Mutations in a minibinder directed at a DUF4143 domain-containing protein

The binder covered an exposed strand, neighbouring loops and a hydrophobic helix end on its target, a DUF4143 domain-containing protein from Sulfolobaceae. All structures and binding changes described here were computational predictions, not experimental observations.

Target sequence: MENAVFLKLARDNQLKGLYYIKGKDFEVDFYDEVNSRLIQVTRASDKVDEREIRGIVKAESLVQAKELLIVTYDVEGVERREGREIRMIPIYKFLLMG

Starting minibinder, 81 residues: DVELKGPDFDAYVRKEGDEVLAFVVRKDGRLVAAYRFRLVDGRLEAEQLAASADLSEDEKPRLDRLKPTLENIARVLLRAR

Here is the predicted structure of the unmutated complex.
């Protein structure tokens, strides 16, 4: 899953402005600085682990991001935490975006 | 401590008391730039402590794109307790 997401992001950005970000209590697979996105990839089915949601919110507190995305196997929806919208999107839909 | 791993550079950012230090390195570990950030009267002040003399024309704009991200991280870290 992560490799497919990486290839799509690398193609979109031409390898510009794409980072892995890690802090004390979190890590996020992709920070897309060009498009102002934080993107975490998980194999979640049914629901996304709260650790994933907390992690992307913490990363957003450190960098500016307009979109917080969690790419999942089959979970779709929106969660709200601390005034932030976290969109969950199945990988097949994510790969078709843009 | 915050770590960014990018295609050209890795960056390491840490708070040291009232200052934030950021170190930008190439993938082979050679230093590209070092910065010190402080809040003075609520405004972020940045000081470049070091810079590589051998930045290529391709690397200069990529470092410039990274600097605002480092500044934002520093601002957040300096305003936190």
């Amino acid at each position: 899953m992560e490799n497919a997401v990486f290839l799509k992001l690398a193609r979109d950005n031409q390898l510009k402005g794409l980072y892995y970000i890690k802090g004390k209590d979190f890590e996020v697979d992709f920070y897309d600085e060009v498009n102002s996105r934080l993107i975490q990839v998980t194999r979640a089915s049914d629901k996304v682990d709260e650790r994933e949601i907390r992690g992307i919110v913490k990363a957003e507190s450190l960098v500016q991001a307009k979109e917080l995305l969690i790419v999942t196997y089959d979970v779709e929806g929106v969660e709200r935490r601390e005034g932030r919208e976290i969109r969950m999107i199945p990988i097949y839909k994510f790969l078709l975006m843009g | 401590d915050v770590e960014l791993k990018g295609p050209d550079f890795d960056a390491y950012v840490r708070k040291e008391g009232d200052e934030v230090l950021a170190f930008v390195v190439r993938k082979d570990g050679r230093l590209v730039a070092a910065y010190r950030f402080r809040l003075v009267d609520g405004r972020l002040e940045a000081e470049q402590l070091a810079a590589s003399a051998d930045l290529s024309e391709d690397e200069k704009p990529r470092l410039d794109r990274l600097k605002p991200t480092l500044e934002n991280i520093a601002r957040v870290l300096l305003r936190a307790r």

At the start, the binder's first strand paired with the target strand through backbone hydrogen bonds from Glu3 to target Lys22 and from Lys5 to target Tyr20. Val2 lay against target Ile21, and Leu4 against target Tyr19 and Ile21. From the binder's helix, Leu66 met target Tyr19, while Ile73 and Val76 gathered around target Leu62. Throughout, residues belong to the binder unless assigned to the target.

After mutation of Pro7 to Ile and Val25 to Tyr, the modelled interface was plausibly more stable than in the starting design. In the loop after the first strand, proline had only grazed target Leu15 and Leu18. Isoleucine nestled against both and against target Phe6, and formed a backbone hydrogen bond with target Leu18. Its hydrophobic side chain and the amide hydrogen that proline lacks probably helped, since position 25 had no lasting target contact. Both mutations were kept.

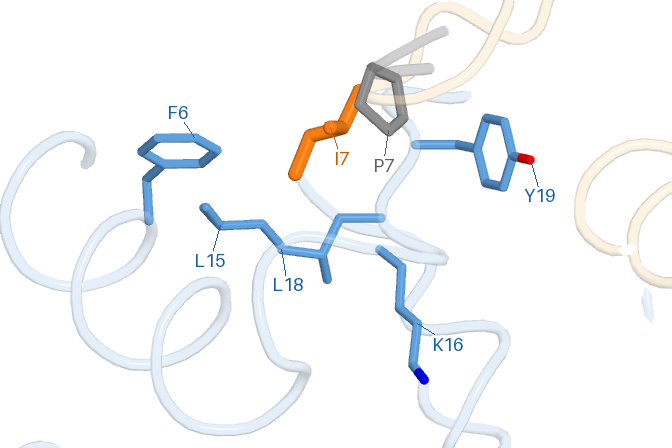
Pro7 to Ile, with the old side chain in gray, the new one in orange, and target Phe6, Leu15, Lys16, Leu18 and Tyr19 in blue. These views use one predicted model apiece and draw its polar contacts as dashes; the text follows the consensus of the predictions, so the two can differ.

With Glu3 to Lys, Leu4 to Ala and Arg62 to Ser in place, predicted binding was far weaker than for the best design so far. The variant could not be placed reliably on the target and was discarded. Shortening Leu4 may have uncovered target Tyr19 and Ile21, and a positive charge at position 3 may have suited target Lys22 poorly. Arg62 had only brushed target Leu15.

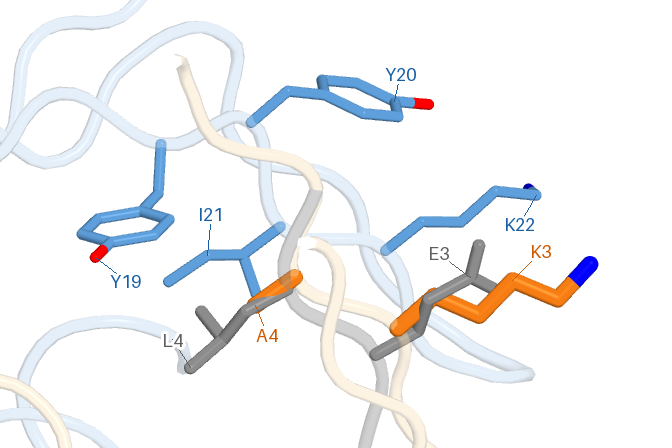
Glu3 to Lys and Leu4 to Ala beside target Tyr19, Tyr20, Ile21 and Lys22.

The variant with Leu4 to Tyr and Arg65 to Lys was predicted to bind much less tightly than the best design so far and was dropped. Its binding arrangement was uncertain. Tyrosine may have been too bulky for leucine's place against target Tyr19 and Ile21, and lysine may not have reproduced the salt bridge from helix residue Arg65 to target Glu33.

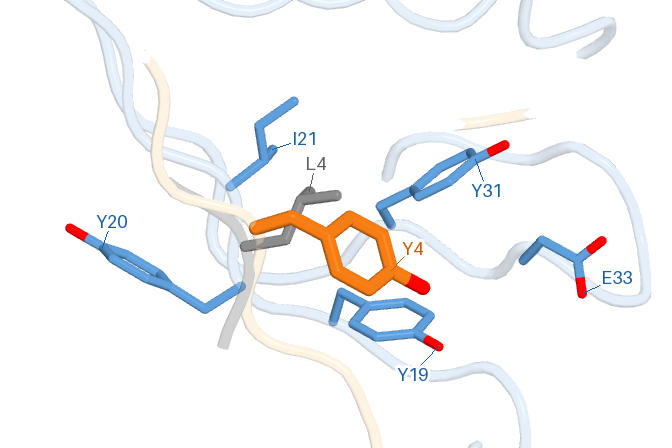
Leu4 to Tyr, overlaid on the earlier design's pose, near target Tyr19, Ile21, Tyr31 and Glu33.

Mutating Arg65 to Met and Leu77 to Met gave a computed interface plausibly more stable than that of the best design so far. Arg65 had paired with target Glu33 but also lay near the positive charge of target Lys16. Neutral methionine rested against target Glu33, so relief of repulsion may have outweighed the lost salt bridge. Position 77 gave up a faint contact with target Leu62. Both mutations were carried forward.

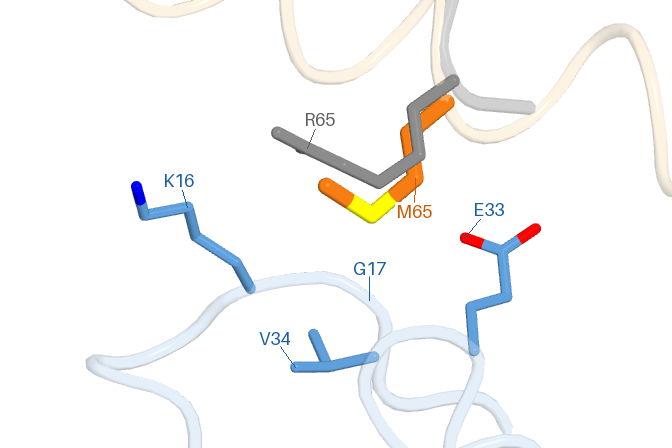
Arg65 to Met with target Lys16, Gly17, Glu33 and Val34.

With Lys5 to Gly, Ile7 to Pro, Met65 to Arg and Val76 to Ala, binding was expected to be weaker than for the best design so far. Gly5 kept its backbone bond but had no side chain to lay against target Tyr20, Pro7 lost target Phe6, and Arg65 merely skimmed target Gly17 and Glu33. Thr69 also lost its hydrogen bond to target Glu33, while Ala76 still met target Leu62. New contacts from Val2 and Glu3 apparently did not compensate, and the design was set aside.

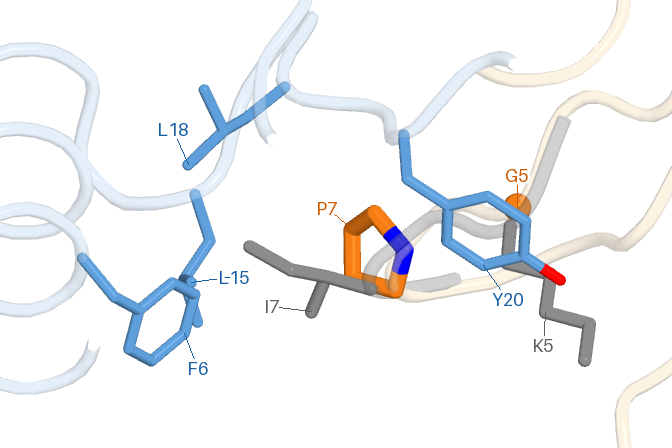
Lys5 to Gly and Ile7 to Pro with target Phe6, Leu15, Leu18 and Tyr20.

A design combining Lys5 to Met, Phe9 to Ile, Asn72 to Ile and Ile73 to Met was predicted to bind about as tightly as the best design so far, which stayed unchanged. Positions 5 and 9 behaved as before. Ile72 settled against target Val63 and Gln64, whereas Met73 held target Val63 but lost both packing and a backbone bond with target Leu62. These gains and losses may have cancelled.

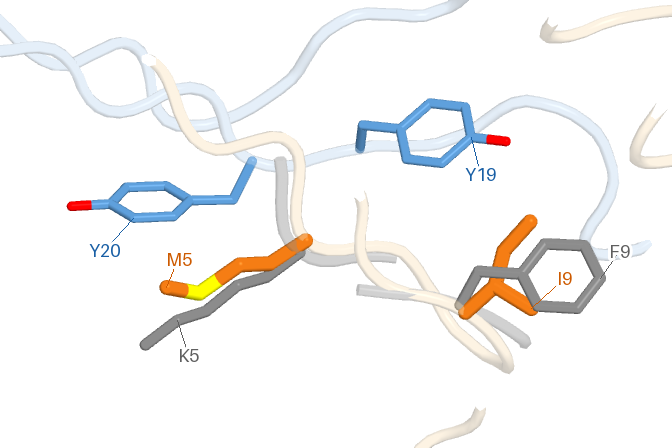
Lys5 to Met and Phe9 to Ile beside target Tyr19 and Tyr20.

The predicted interface after Asn72 to Asp and Val76 to Ile was plausibly much less stable than that of the best design so far, and neither mutation was kept. No dependable bound structure emerged to explain this. Aspartate may have brought an unpartnered charge near target Leu62 and Val63, or isoleucine may have crowded target Leu62 where valine had fitted.

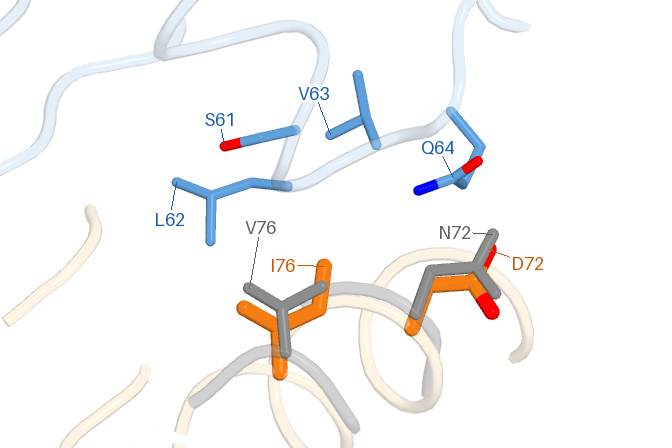
Val76 to Ile and Asn72 to Asp near target Ser61, Leu62, Val63 and Gln64.

With Asp1 to Met, Asp8 to Asn, Arg62 to Gln and Ala80 to Ser in place, computed binding was stronger than for the best design so far, and all were adopted. Gln62 lay against target Lys16 as arginine had, but without a like charge, a possible source of the gain. Asn8 came into light contact with target Leu15, and Met65 reached target Val34. Position 1 remained peripheral and position 80 unengaged.

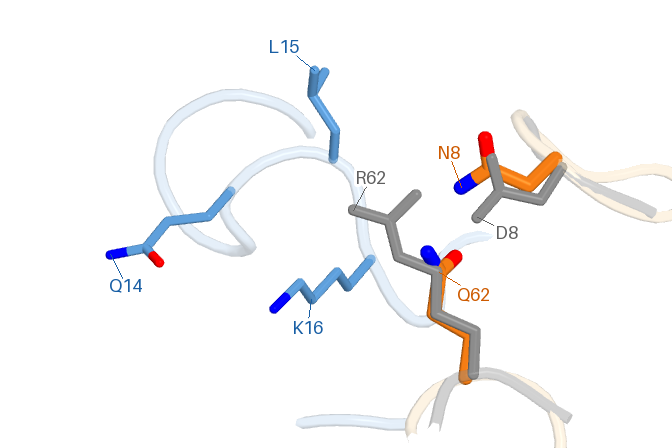
Arg62 to Gln and Asp8 to Asn beside target Gln14, Leu15 and Lys16.

The Asp64 to Lys and Arg81 to Gln variant was modelled as binding about as tightly as the best design so far and was not retained. Neither position engaged the target steadily before or after, consistent with the indifference to charge. Ile73 gained a backbone hydrogen bond with target Leu62 without evident benefit.

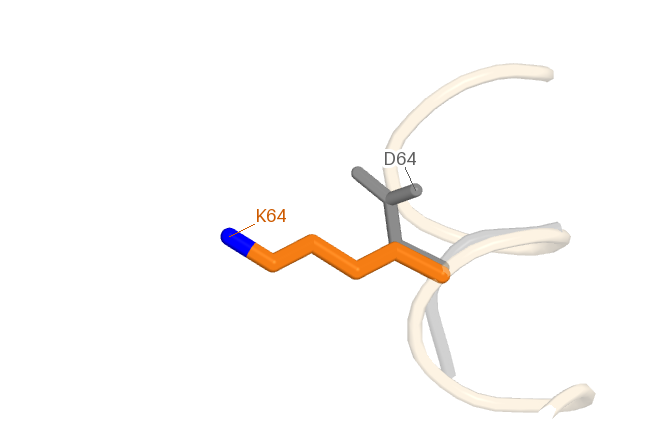
Asp64 to Lys, with no target residue near enough to be drawn.

After Tyr12 to Phe, Ile73 to Val and Arg81 to Gln, the modelled interface was plausibly less stable than in the best design so far, and the set was rejected. Only position 73 contacted the target. Isoleucine had spanned target Leu62 and Val63, while the shorter valine reached only the former here, suggesting a loss of hydrophobic burial.

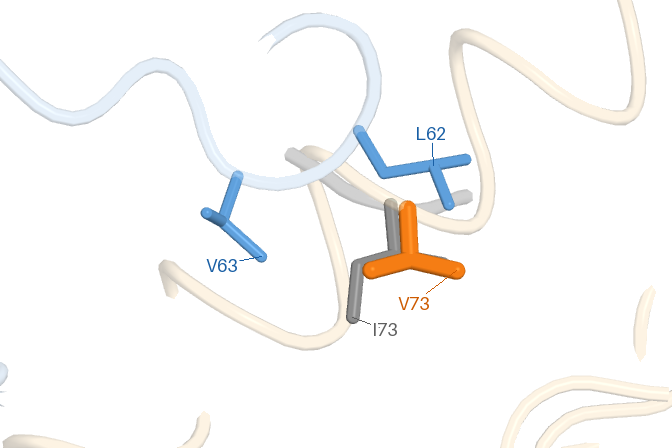
Ile73 to Val beside target Leu62 and Val63.

With Lys5 to Tyr, Pro61 to Ser and Pro68 to Gly, predicted binding was stronger than for the best design so far, and this design replaced it. Tyr5 preserved the backbone bond and side-chain contact with target Tyr20, now offering an aromatic ring. Positions 61 and 68 had no steady partners, but removing their prolines may have let the helix adjust: the Leu66 backbone gained a hydrogen bond to target Glu33, and Thr69 gained one to target Tyr31. The contributions could not be separated.

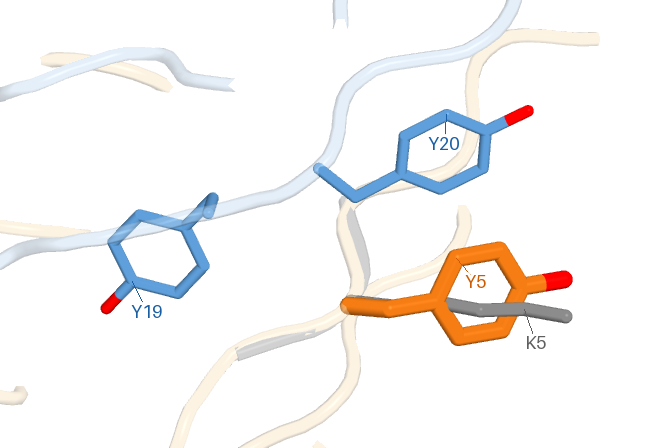
Lys5 to Tyr beside target Tyr19 and Tyr20.

The variant carrying Met1 to Tyr, Ile7 to Trp and Val76 to Thr was expected to bind far less tightly than the best design so far and was discarded. Trp7 kept target Leu15 but lost target Phe6 and Leu18, suggesting that its broad ring fitted this patch poorly. Thr76 stayed against target Leu62 and added a hydrogen bond to the backbone of target Ser61, while position 1 remained marginal.

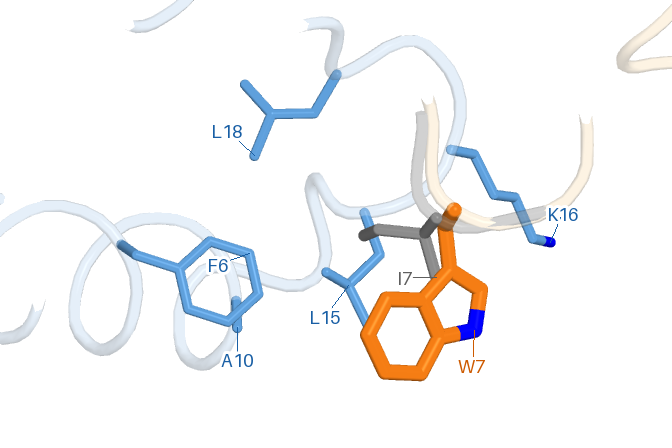
Ile7 to Trp with target Phe6, Ala10, Leu15, Lys16 and Leu18.

The computed interface after Ile73 to Val and Val76 to Ala was plausibly as stable as in the best design so far, which was retained. This time Val73 reached both target Leu62 and Val63 and made a backbone bond with the former, which Ala76 also touched. Asn72 and Thr69 gained contacts with target Val63. A smaller residue at position 76 may have let the helix approach, offsetting the shorter reach of Val73.

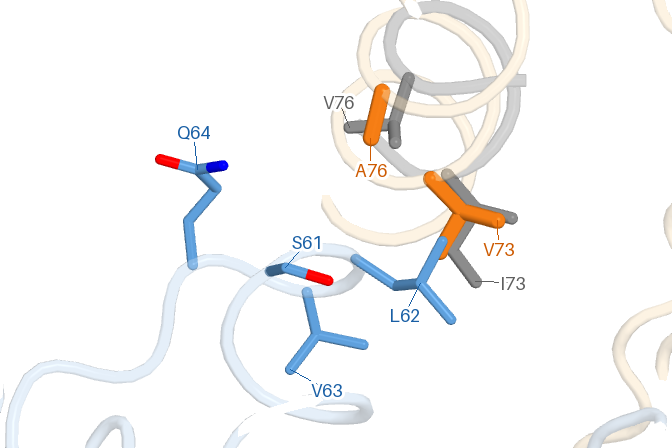
Ile73 to Val and Val76 to Ala near target Ser61, Leu62, Val63 and Gln64.

With Lys15 to Arg, Arg30 to Ser and Val76 to Ala in place, modelled binding was stronger than for the best design so far, and all were carried forward. Ala76 maintained contact with target Leu62, and Ile73 gained a backbone bond to that residue. Asn72 now lay against target Val63 and hydrogen-bonded to its backbone. Closer seating of the helix with Ile73 intact was a likely explanation, although positions 15 and 30, outside the interface, could have contributed indirectly.

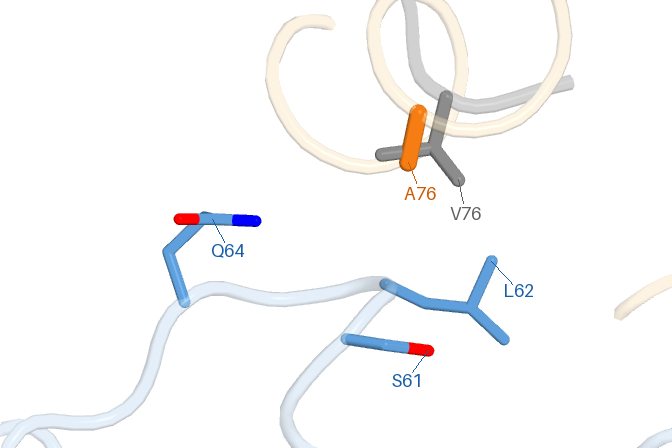
Val76 to Ala near target Ser61, Leu62 and Gln64.

The Val2 to Lys and Asn72 to Phe variant was predicted to bind much less tightly than the best design so far and was dropped. Lys2 left target Ile21 for target Phe26 and Leu62. Phe72 covered target Leu62, Val63 and Gln64 but could not supply asparagine's hydrogen bond. Leu4 also lost target Tyr19, and the bonds from Thr69 to target Tyr31 and Ile73 to target Leu62 disappeared, suggesting that both strand and helix had shifted.

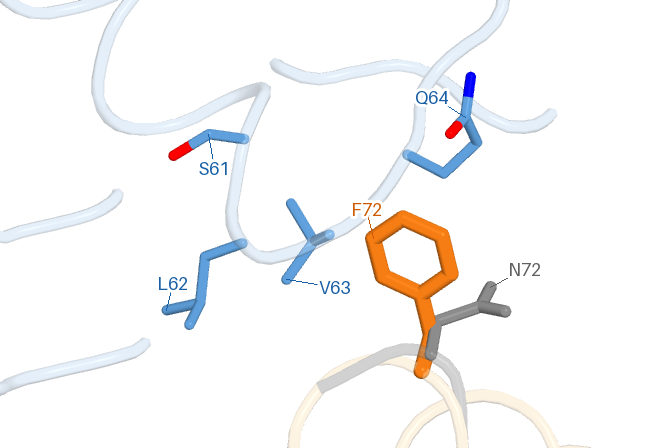
Asn72 to Phe beside target Ser61, Leu62, Val63 and Gln64.

After Met1 to Leu and Gly6 to Asp, the predicted interface was plausibly far less stable than in the best design so far, so neither was adopted. Position 1 kept its glancing contacts. Asp6 pressed against target Tyr19, which glycine had only grazed, and Met65 and Leu66 gained contacts. However, Ile7 lost target Phe6 and Leu15, and Asn8 lost a hydrogen bond to the backbone of target Leu15. The loop may have needed glycine's flexibility to position these residues.

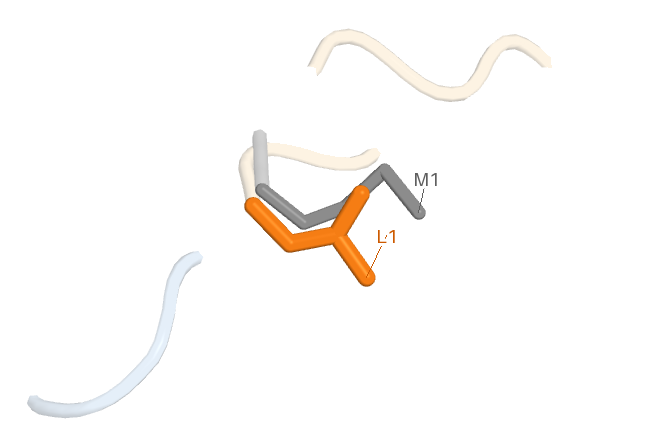
Met1 to Leu, with no target residue within drawing distance.

With Asn8 to Ala, Ile73 to His and Met77 to Ala, binding was computed to be far weaker than for the best design so far, and the design was rejected. Ala8 lost the hydrogen bond to target Leu15, and Ala77 lost a faint contact with target Leu62. His73 bonded to the backbone of target Leu62 but left target Val63, as did Asn72, while Val2 parted from target Ile21. A polar ring probably suited the hydrophobic helix end less well than isoleucine.

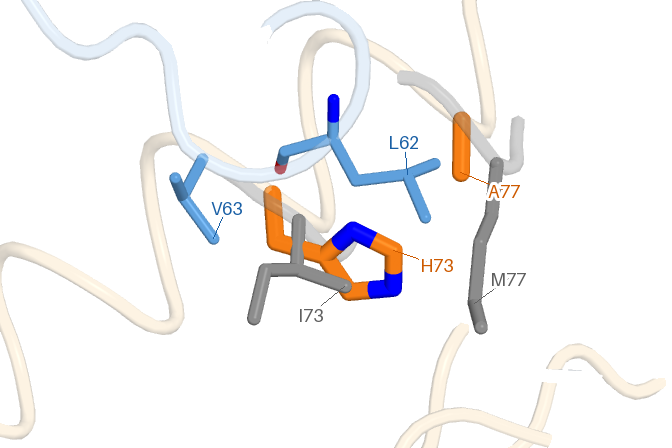
Ile73 to His and Met77 to Ala beside target Leu62 and Val63.

The variant with Ile7 to Trp and Leu66 to Phe was predicted to bind less tightly than the best design so far and was set aside. Tryptophan again held target Leu15 without reaching target Phe6, and Asn8 lost its hydrogen bond. Phe66 remained against target Tyr19, but its backbone no longer bonded to target Glu33. Extra bulk at either position may have displaced the surrounding chain.

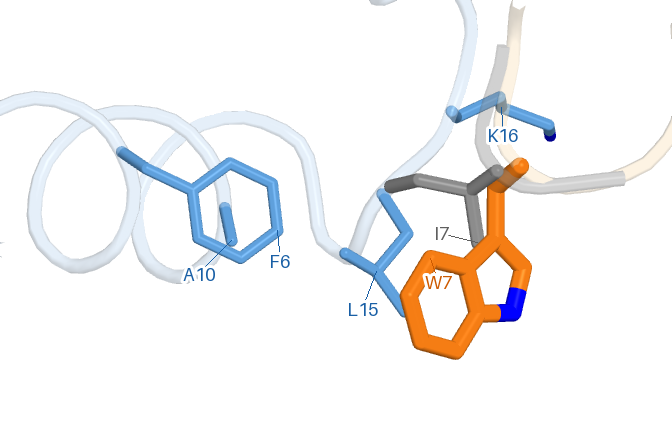
Ile7 to Trp near target Phe6, Ala10, Leu15 and Lys16.

Following Leu4 to Ala, Phe9 to Tyr and Ala76 to Gly, the modelled interface was plausibly less stable than in the best design so far, and none was kept. Ala4 retained target Tyr19, but it and Val2 both lost target Ile21. Gly76 only skimmed target Leu62, against which Ile73 no longer rested, and Thr69 lost its bond to target Tyr31. Position 9 still grazed target Tyr19. Thinner hydrophobic cover on both strand and helix was the likely cause.

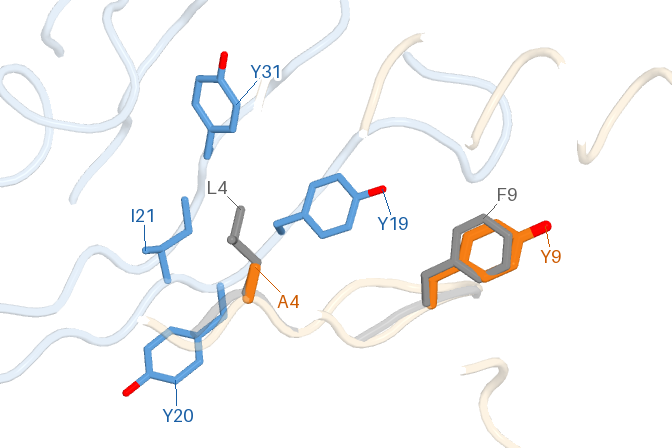
Leu4 to Ala and Phe9 to Tyr with target Tyr19, Tyr20, Ile21 and Tyr31.

The best design overall was the one that introduced Lys15 to Arg, Arg30 to Ser and Val76 to Ala, having inherited Met1, Tyr5, Ile7, Asn8, Tyr25, Ser61, Gln62, Met65, Gly68, Met77 and Ser80. Its predicted binding was far stronger than at the start, and its interface was modelled with confidence.

Final sequence: MVELYGINFDAYVRREGDEVLAFVYRKDGSLVAAYRFRLVDGRLEAEQLAASADLSEDEKSQLDMLKGTLENIARAMLRSR

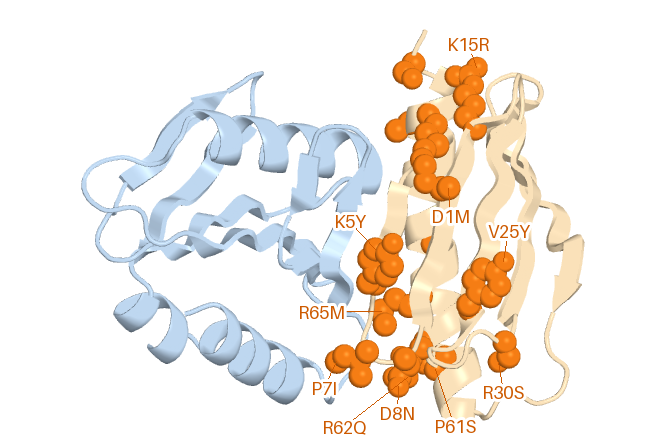
The whole final complex, with the target in pale blue, the binder in pale orange and side chains that differ from the start as orange spheres.

Because mutations came in groups, the preferences of single positions remained inferences. The predictions favored a strand paired with target Lys22 and Tyr20 through the backbone at positions 3 and 5, with Tyr5 against target Tyr20 and medium-sized aliphatic residues, Val2 and Leu4, covering target Ile21 and Tyr19. In the following loop they favored flexible Gly6, Ile7 against target Phe6 and Leu15, and Asn8 as a hydrogen-bond donor.

Along the helix, they favored neutral Gln62 and Met65 near target Lys16, which formed a salt bridge with Asp58, together with Leu66 against target Tyr19 and Thr69 bonding to target Tyr31 and Glu33. Around target Leu62 and Val63, the preferred combination was hydrogen-bonding Asn72, hydrophobic Ile73 and small Ala76. The predictions generally disfavored designs with lysine at position 2, alanine or tyrosine at 4, aspartate at 6, proline or tryptophan at 7, positive charge at 65, aspartate or phenylalanine at 72, histidine at 73, or isoleucine, threonine or glycine at 76.